# Fitting a nanobody to a DUF6948 domain-containing protein

This site on a DUF6948 domain-containing protein from Alphaproteobacteria mixes acidic and basic side chains with small nonpolar residues and exposed backbone. A binder must cover that patchwork while compensating for the water it strips from polar groups. All structures and outcomes here are predictions from a modeled interface, not measurements.

Target sequence: MSNLDKLTIGEARQLASLFSGALPAQPASGSIQPGARVIVRSRDAGVQYGVLEGYEGSTVHLRDARQMWSWTAAQGGTLIDCARHGVSAGKFSDKADAVTVIGACAIIAVHADAVDSLESRKWK

Starting nanobody: QVQLVESGGGLVQAGGSLRLSCTASGRTFSLVESAWFRQAPGKEREFLATVRWSNGRTYYMDSVKGRFTISRDKGKNTVYLQMDSLKPEDTAVYYCTAAARGTYGYAYWGQGTQVTVSS

A model of the two together, with the target as the first chain:
């Protein structure tokens, strides 16, 4: 059980390839994998957006990261909607080279359509 | 859909340079980000760098920062990876990938190009 909480996307794919046979598989759309953009929700560290480096348990390592202090989803109203559709407003911090979130409760895959708006927000 | 074709791989001596190219075709207007991954035999695929199509902003993993440069040319629908100061541990198959509107993550992958760095 705990080893599955620490698997990288590459490790999960390696396990899947053992069951699928000899031909290598392309990564599935929407996969959470190192290098993918994600939104991370936590109780104590708020909401972080960044490039996933990896995670183990509830600790998530992000690069090129920024805090989403406030947001308005481009459609809908939830953080999942922000990850799916992007944001139309919000106050986001400047980029940090790295953020490690301790006590994350969700890692949310970011849809390609959301990337430009999540990247363009500013504090003001 | 989008198709990606890599080129520019080959054999190079340690300390040398190579430039990889990745030409996109199909619905290239939908491209959001492109990235390079590599995979050495027996190892997991490694994310290296990404470039955003709209404004050219880049991000690099520490393992390649300062040695590799990713860029894109919208007019040619091509992404480049300039690899300098190559080391034997850079030996791998290099994959061009892309995220496009309507997808999650890097949904499109090229077939890969071999880079071999001799000592």

Numbering runs sequentially along each chain and follows no antibody scheme. Each variant is made from, and compared with, the best design so far, called the template.

## 1. Ala100 to Asp

Problem: The binder's Ala100, in CDR3, only grazes target Ala112. What does a mutation to Asp do?

Solution: It is expected to hurt binding badly, and the template stays. The variant has no reliable pose. One possibility is that a carboxylate here loses water without finding a partner.

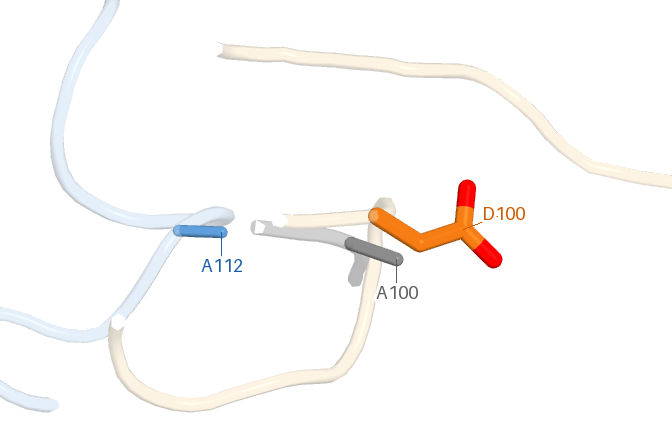
Ala100 to Asp beside target Ala112, with the old side chain gray, the new one orange and the target blue. Here and below, any dashes link polar atoms that lie close in one sampled model; the text counts only contacts that most of the models share.

## 2. Tyr104 to Glu

Problem: In CDR3, the binder's Tyr104 rests against target Gly30, Ala109, Val110 and His111, while its backbone hydrogen-bonds to Ser29 and Gly30. How does Glu fare in its place?

Solution: Glu is expected to hurt severely and is not kept. No dependable pose emerges, plausibly because a flexible, charged side chain cannot replace the ring's broad packing surface.

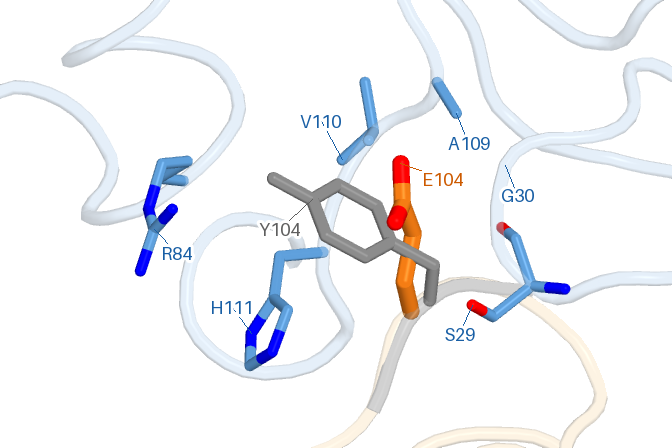
Tyr104 to Glu, with target Ser29, Gly30, Arg84, Ala109, Val110 and His111.

## 3. Tyr106 to Ile

Problem: The binder's Tyr106, also in CDR3, lies against target Gly35 and hydrogen-bonds to its backbone. What if it becomes Ile?

Solution: The mutation is expected to hurt greatly, so Tyr106 remains. The binder can no longer be placed with confidence. Ile lacks both the hydroxyl and the flat face that probably suit the exposed backbone of a glycine.

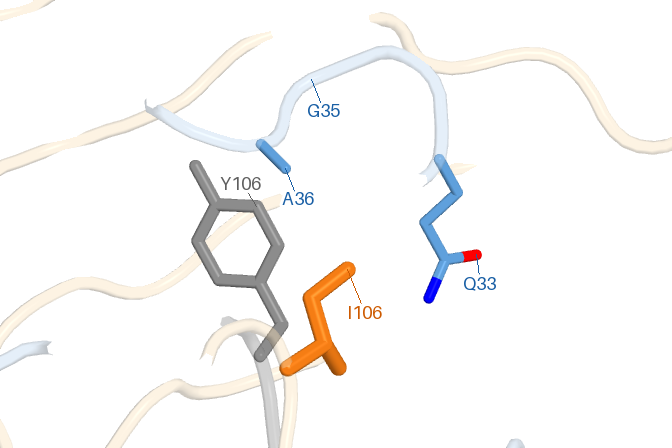
Tyr106 to Ile, with target Gln33, Gly35 and Ala36.

## 4. Glu33 to Val and Arg52 to His

Problem: The binder's Glu33, in CDR1, forms a salt bridge with target Arg37, and its Arg52, in CDR2, pairs with target Asp116 and Glu119. What follows from mutating Glu33 to Val and Arg52 to His?

Solution: Together they are expected to hurt badly, and neither is kept. There is no trustworthy pose. Leaving target Arg37 without its acidic partner may be the cause, but the two effects cannot be separated.

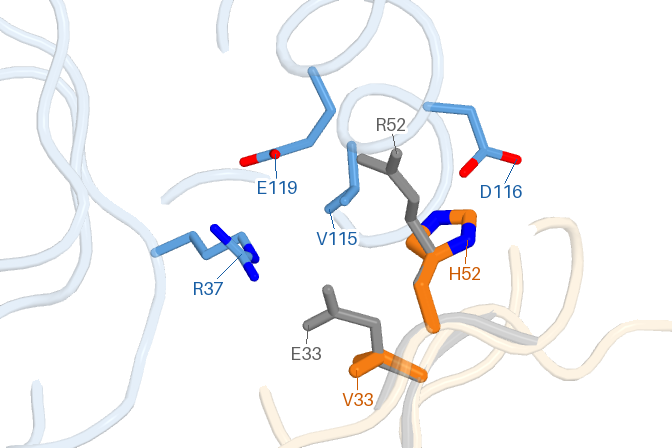
Glu33 to Val and Arg52 to His, laid onto the template's pose, with target Arg37, Val115, Asp116 and Glu119.

## 5. Tyr104 to Asp

Problem: The binder's Tyr104 still covers target Gly30 and the stretch from Ala109 to His111. What does Asp do here?

Solution: Like Glu, it is expected to hurt severely, and the template is unchanged. Again no reliable pose results, which suggests that this patch suits a ring much better than an acid.

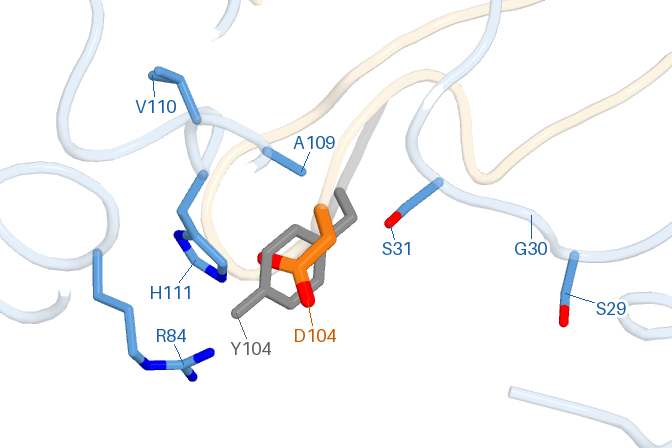
Tyr104 to Asp, with target Ser29 through Ser31, Arg84 and Ala109 through His111.

## 6. Arg52 to Leu

Problem: The binder's Arg52 forms salt bridges with target Asp116 and Glu119 and also leans on Glu119. What happens with Leu at this position?

Solution: Leu is expected to help, and this variant becomes the template. The salt bridges go, but Leu52 still lies against Glu119, and the binder's Tyr104 gains contact with target Arg84. Perhaps those bridges barely repay the cost of dehydrating and immobilizing Arg, whereas Leu packs more cheaply.

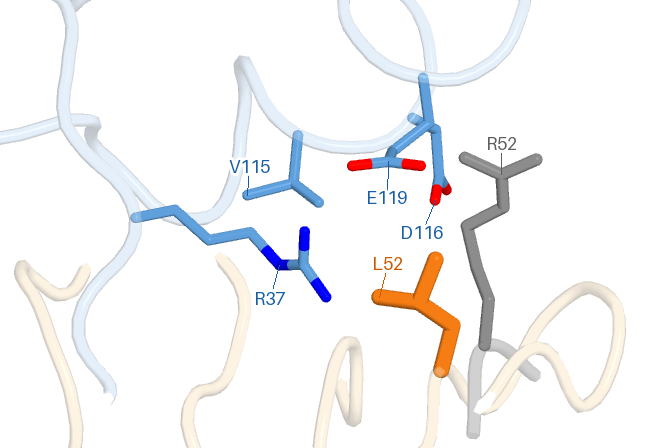
Arg52 to Leu, with target Arg37, Val115, Asp116 and Glu119.

## 7. Tyr104 to Phe

Problem: The binder's Tyr104 now contacts target Arg84, Ala109, Val110 and His111. What comes of removing its hydroxyl by mutation to Phe?

Solution: This is expected to hurt, so Tyr stays. The pose shifts, and Phe104 touches Gly30, Ala109 and His111 but not Arg84 or Val110. The binder's Tyr106 also loses its packing against target Gly35. The hydroxyl may help seat the ring, and with it the loop.

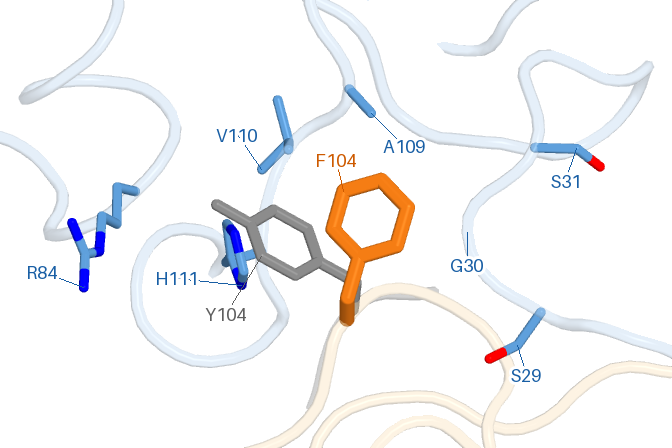
Tyr104 to Phe, with target Ser29 through Ser31, Arg84 and Ala109 through His111.

## 8. Leu52 to Phe

Problem: The binder's Leu52 sits against target Glu119. How does the larger Phe compare?

Solution: It is expected to make little difference, and Leu52 remains. In a shifted pose, the ring reaches target Arg37 and Val115 as well as Glu119. Among other changes, the binder's Ser54 loses its hydrogen bond to target Asp116, and its Tyr104 leaves target Arg84. Gains and losses appear to cancel.

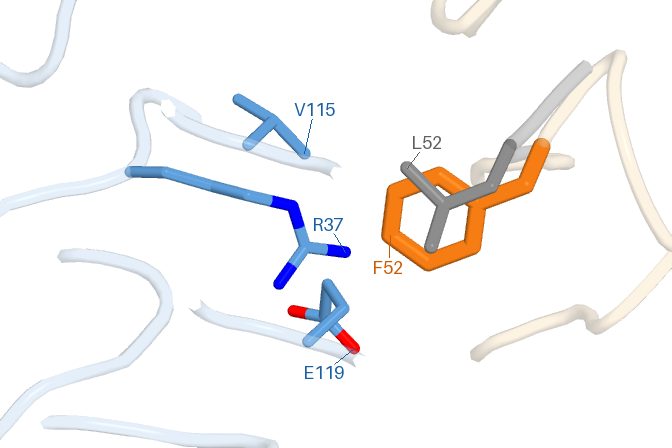
Leu52 to Phe, with target Arg37, Val115 and Glu119.

## 9. Ala100 to Gly

Problem: The binder's Ala100 makes only glancing contact with target Ala112. What does trimming it to Gly do?

Solution: Predicted binding is about the same, and the template keeps Ala. Gly100 still brushes Ala112, although the binder's Tyr104 loses contact with target Arg84. The methyl group seems dispensable, so the earlier penalty for Asp probably reflects added charge or bulk.

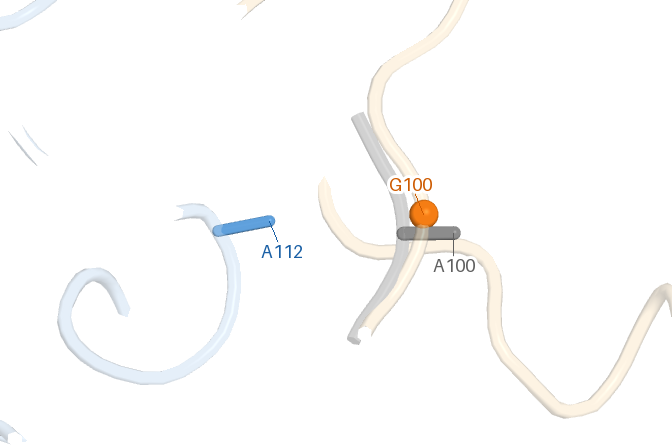
Ala100 to Gly, with target Ala112.

## 10. Arg57 to Ser

Problem: In CDR2, the binder's Arg57 forms a salt bridge with target Asp64 and presses against the like-charged Lys95. What is the effect of Ser?

Solution: The mutation is expected to be roughly neutral and is not adopted. The pose moves, and Ser57 makes no lasting target contact. Removing an attraction and a repulsion together may leave the balance unchanged.

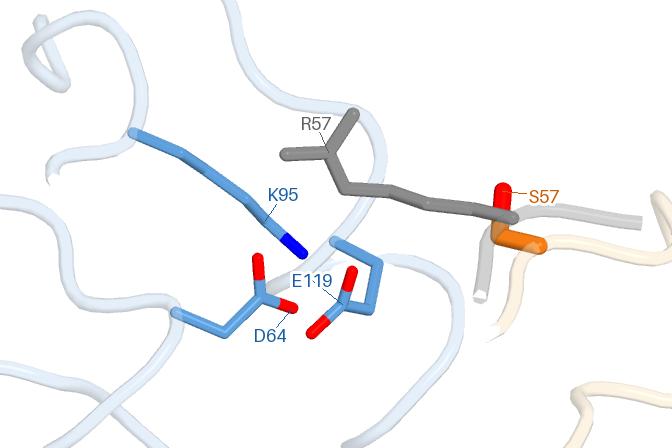
Arg57 to Ser, with target Asp64, Lys95 and Glu119.

## 11. Leu52 to Ile and Thr103 to Ser

Problem: The binder's Leu52 touches target Glu119, and its Thr103, in CDR3, hydrogen-bonds through its backbone to target His111 and Ala112. How does a variant with Ile52 and Ser103 fare?

Solution: The pair is expected to help, and both mutations enter the template. Each position keeps its contacts, but the binder settles differently. Its framework residues Phe37 and Phe47 gain target Pro34 and Val51 respectively, its Tyr59 leaves Val51, and its Arg57 gains a salt bridge with target Glu119. This repositioning may explain the benefit, though neither mutation can be credited alone.

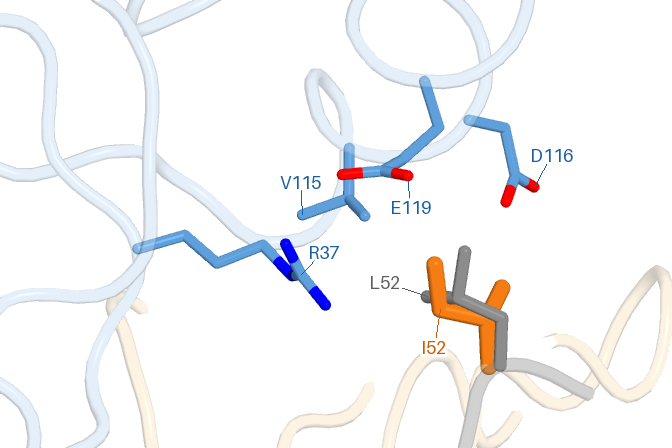
Leu52 to Ile, with target Arg37, Val115, Asp116 and Glu119.

## 12. Ile52 to Leu and Ser54 to Asn

Problem: In CDR2, the binder's Ile52 rests on target Glu119, and its Ser54 hydrogen-bonds to target Asp116. What if Ile52 returns to Leu while Ser54 becomes Asn?

Solution: Little change is expected, and the template stands. Leu52 keeps the Glu119 contact, while Asn54 only skims Asp116. The binder loses its Phe37 contact with target Pro34 and its Tyr59 hydrogen bond to target Asp97, but its Asp62 also moves away from the like-charged Asp97. That relief may offset the losses.

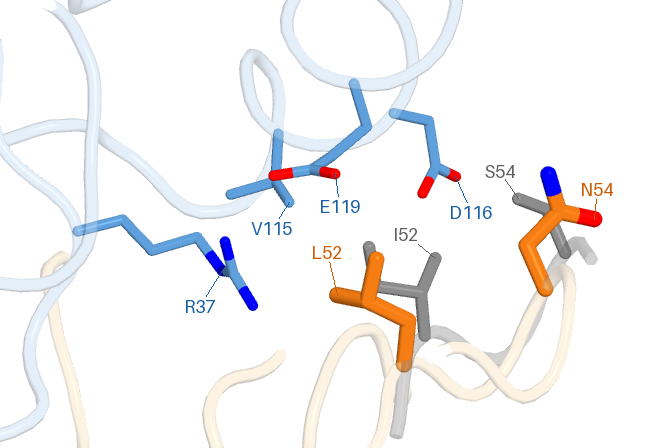
Ile52 to Leu and Ser54 to Asn, with target Arg37, Val115, Asp116 and Glu119.

## 13. Gly105 to Thr

Problem: The binder's Gly105, between the two contacting tyrosines of CDR3, lightly touches target Gly30 and Val110. What does Thr do here?

Solution: Thr is expected to hurt, so Gly is retained. Thr105 makes only faint contact with target Ala36, Arg37 and Val110. The binder's framework gains contacts with target Pro24 and Ala25 but loses the packing at Pro34 and the hydrogen bond to Asp97. A branched side chain may strain the loop, though the contacts do not settle the cause.

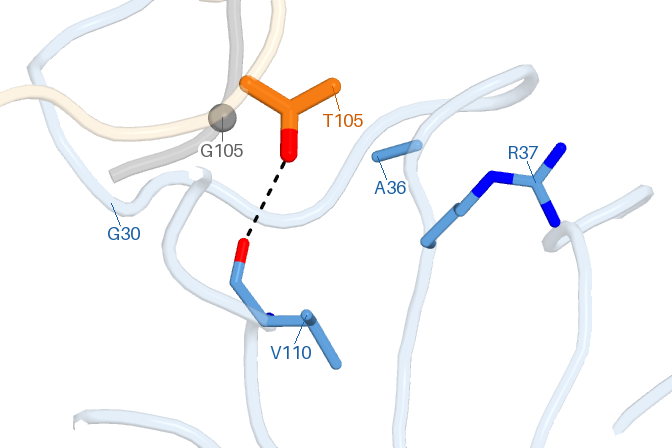
Gly105 to Thr, with target Gly30, Ala36, Arg37 and Val110.

## 14. Arg57 to Tyr

Problem: The binder's Arg57 now pairs with target Asp64 and Glu119 while lying close to the positive Arg37 and Lys95. How does Tyr compare?

Solution: This mutation is expected to help and is carried into the template. Tyr57 hydrogen-bonds to Asp64 and Lys95 and lies against Asp64. Its neutral hydroxyl can both donate and accept hydrogen bonds, which likely suits these mixed charges. Ser also removes the charge, with no predicted gain on an earlier template, so the reach and packing of Tyr probably matter.

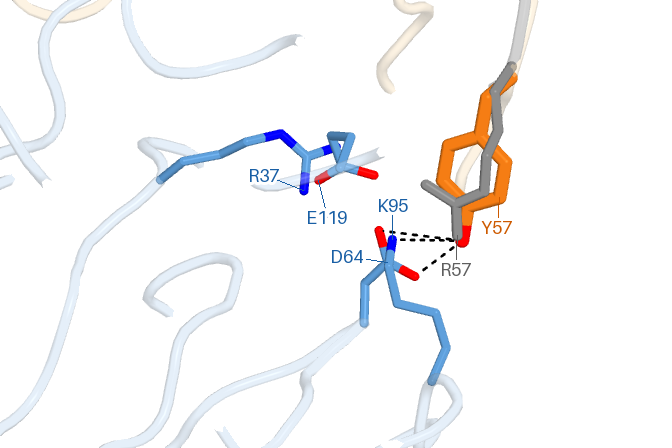
Arg57 to Tyr, with target Arg37, Asp64, Lys95 and Glu119.

## 15. Ser54 to Lys

Problem: The binder's Ser54 hydrogen-bonds to target Asp116. What results from placing Lys beside that acid?

Solution: Lys is expected neither to help nor to hurt appreciably, and Ser54 stays. Lys54 lies against Asp116 without forming a salt bridge, so packing may simply substitute for the lost hydrogen bond.

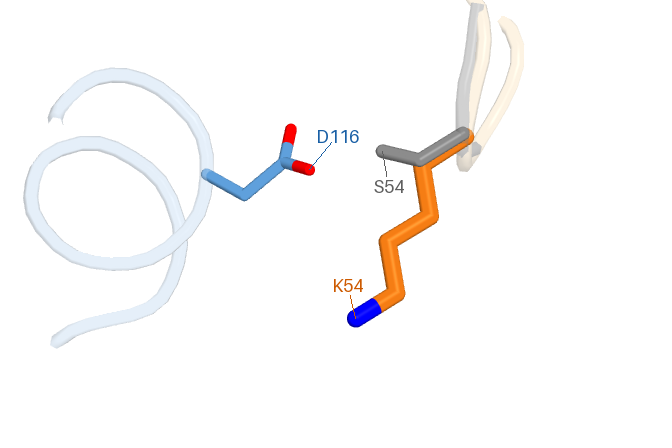
Ser54 to Lys, with target Asp116.

## 16. Thr50 to Ile and Arg101 to Lys

Problem: The binder's Thr50, in CDR2, just reaches target Arg37, and its Arg101, in CDR3, forms salt bridges with target Asp113 and Asp116. What happens with Ile50 and Lys101 together?

Solution: The combination is expected to hurt greatly and is dropped. No convincing pose is found. Lys may span the two acids less well than Arg, or Ile may crowd target Arg37, but this variant cannot distinguish those explanations.

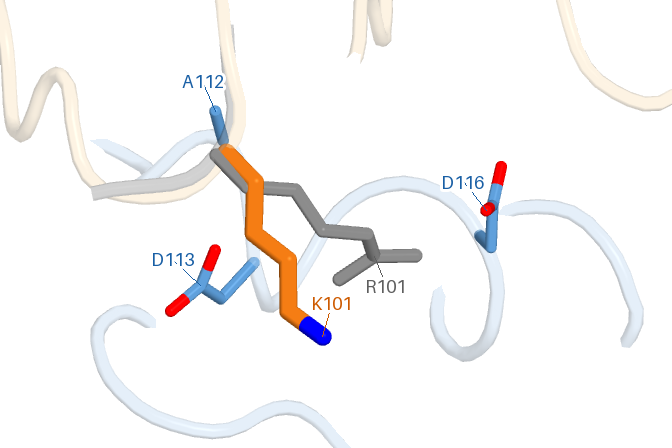
Arg101 to Lys, laid onto the template's pose, with target Ala112, Asp113 and Asp116.

## The resulting design and what the target wants

The best design is variant 14, which carries Arg52 to Ile, Arg57 to Tyr and Thr103 to Ser. It is predicted to bind far better than the starting nanobody, and its interface is modeled with confidence.

Final sequence: QVQLVESGGGLVQAGGSLRLSCTASGRTFSLVESAWFRQAPGKEREFLATVIWSNGYTYYMDSVKGRFTISRDKGKNTVYLQMDSLKPEDTAVYYCTAAARGSYGYAYWGQGTQVTVSS

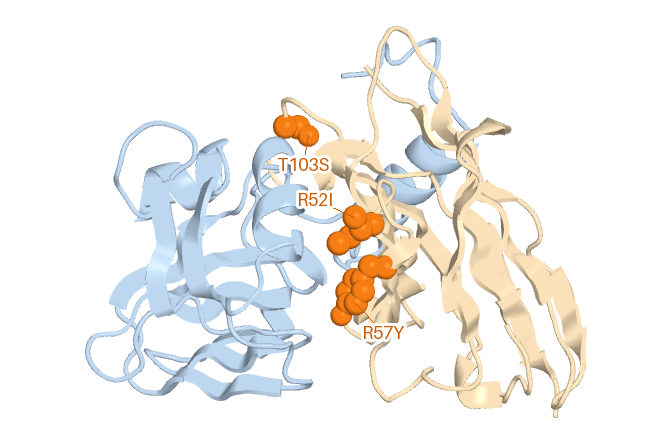
The final complex, with the target pale blue, the binder pale orange and the side chains that differ from the start as orange spheres.

In the binder's CDR3, the predictions favor Tyr104 against target Arg84 and Ala109 through His111, and Tyr106 against target Gly35, with Gly105 between them. They favor a small, uncharged residue at position 100. The binder's Arg101 pairs with target Asp113 and Asp116, while the backbone of its Gly102 and Ser103 hydrogen-bonds along target His111 through Asp113.

In CDR2, the predictions favor a nonpolar side chain at position 52, against target Glu119, and a neutral Tyr57 that links target Asp64 and Lys95. Position 54 appears tolerant. The modeled interface also uses the binder's Glu33 and Asp62 to pair with target Arg37 and Arg63 respectively, along with framework packing from Phe37, Phe47 and Tyr59, although none of these is tested alone.

The predictions argue against Asp at binder position 100, acids or Phe at 104, Thr at 105 and Ile at 106. They also disfavor Val33 with His52 and Ile50 with Lys101, each judged only as a pair. Around the charged target residues facing positions 52 and 57, they favor well-fitted neutral side chains over arginines, even at the cost of salt bridges.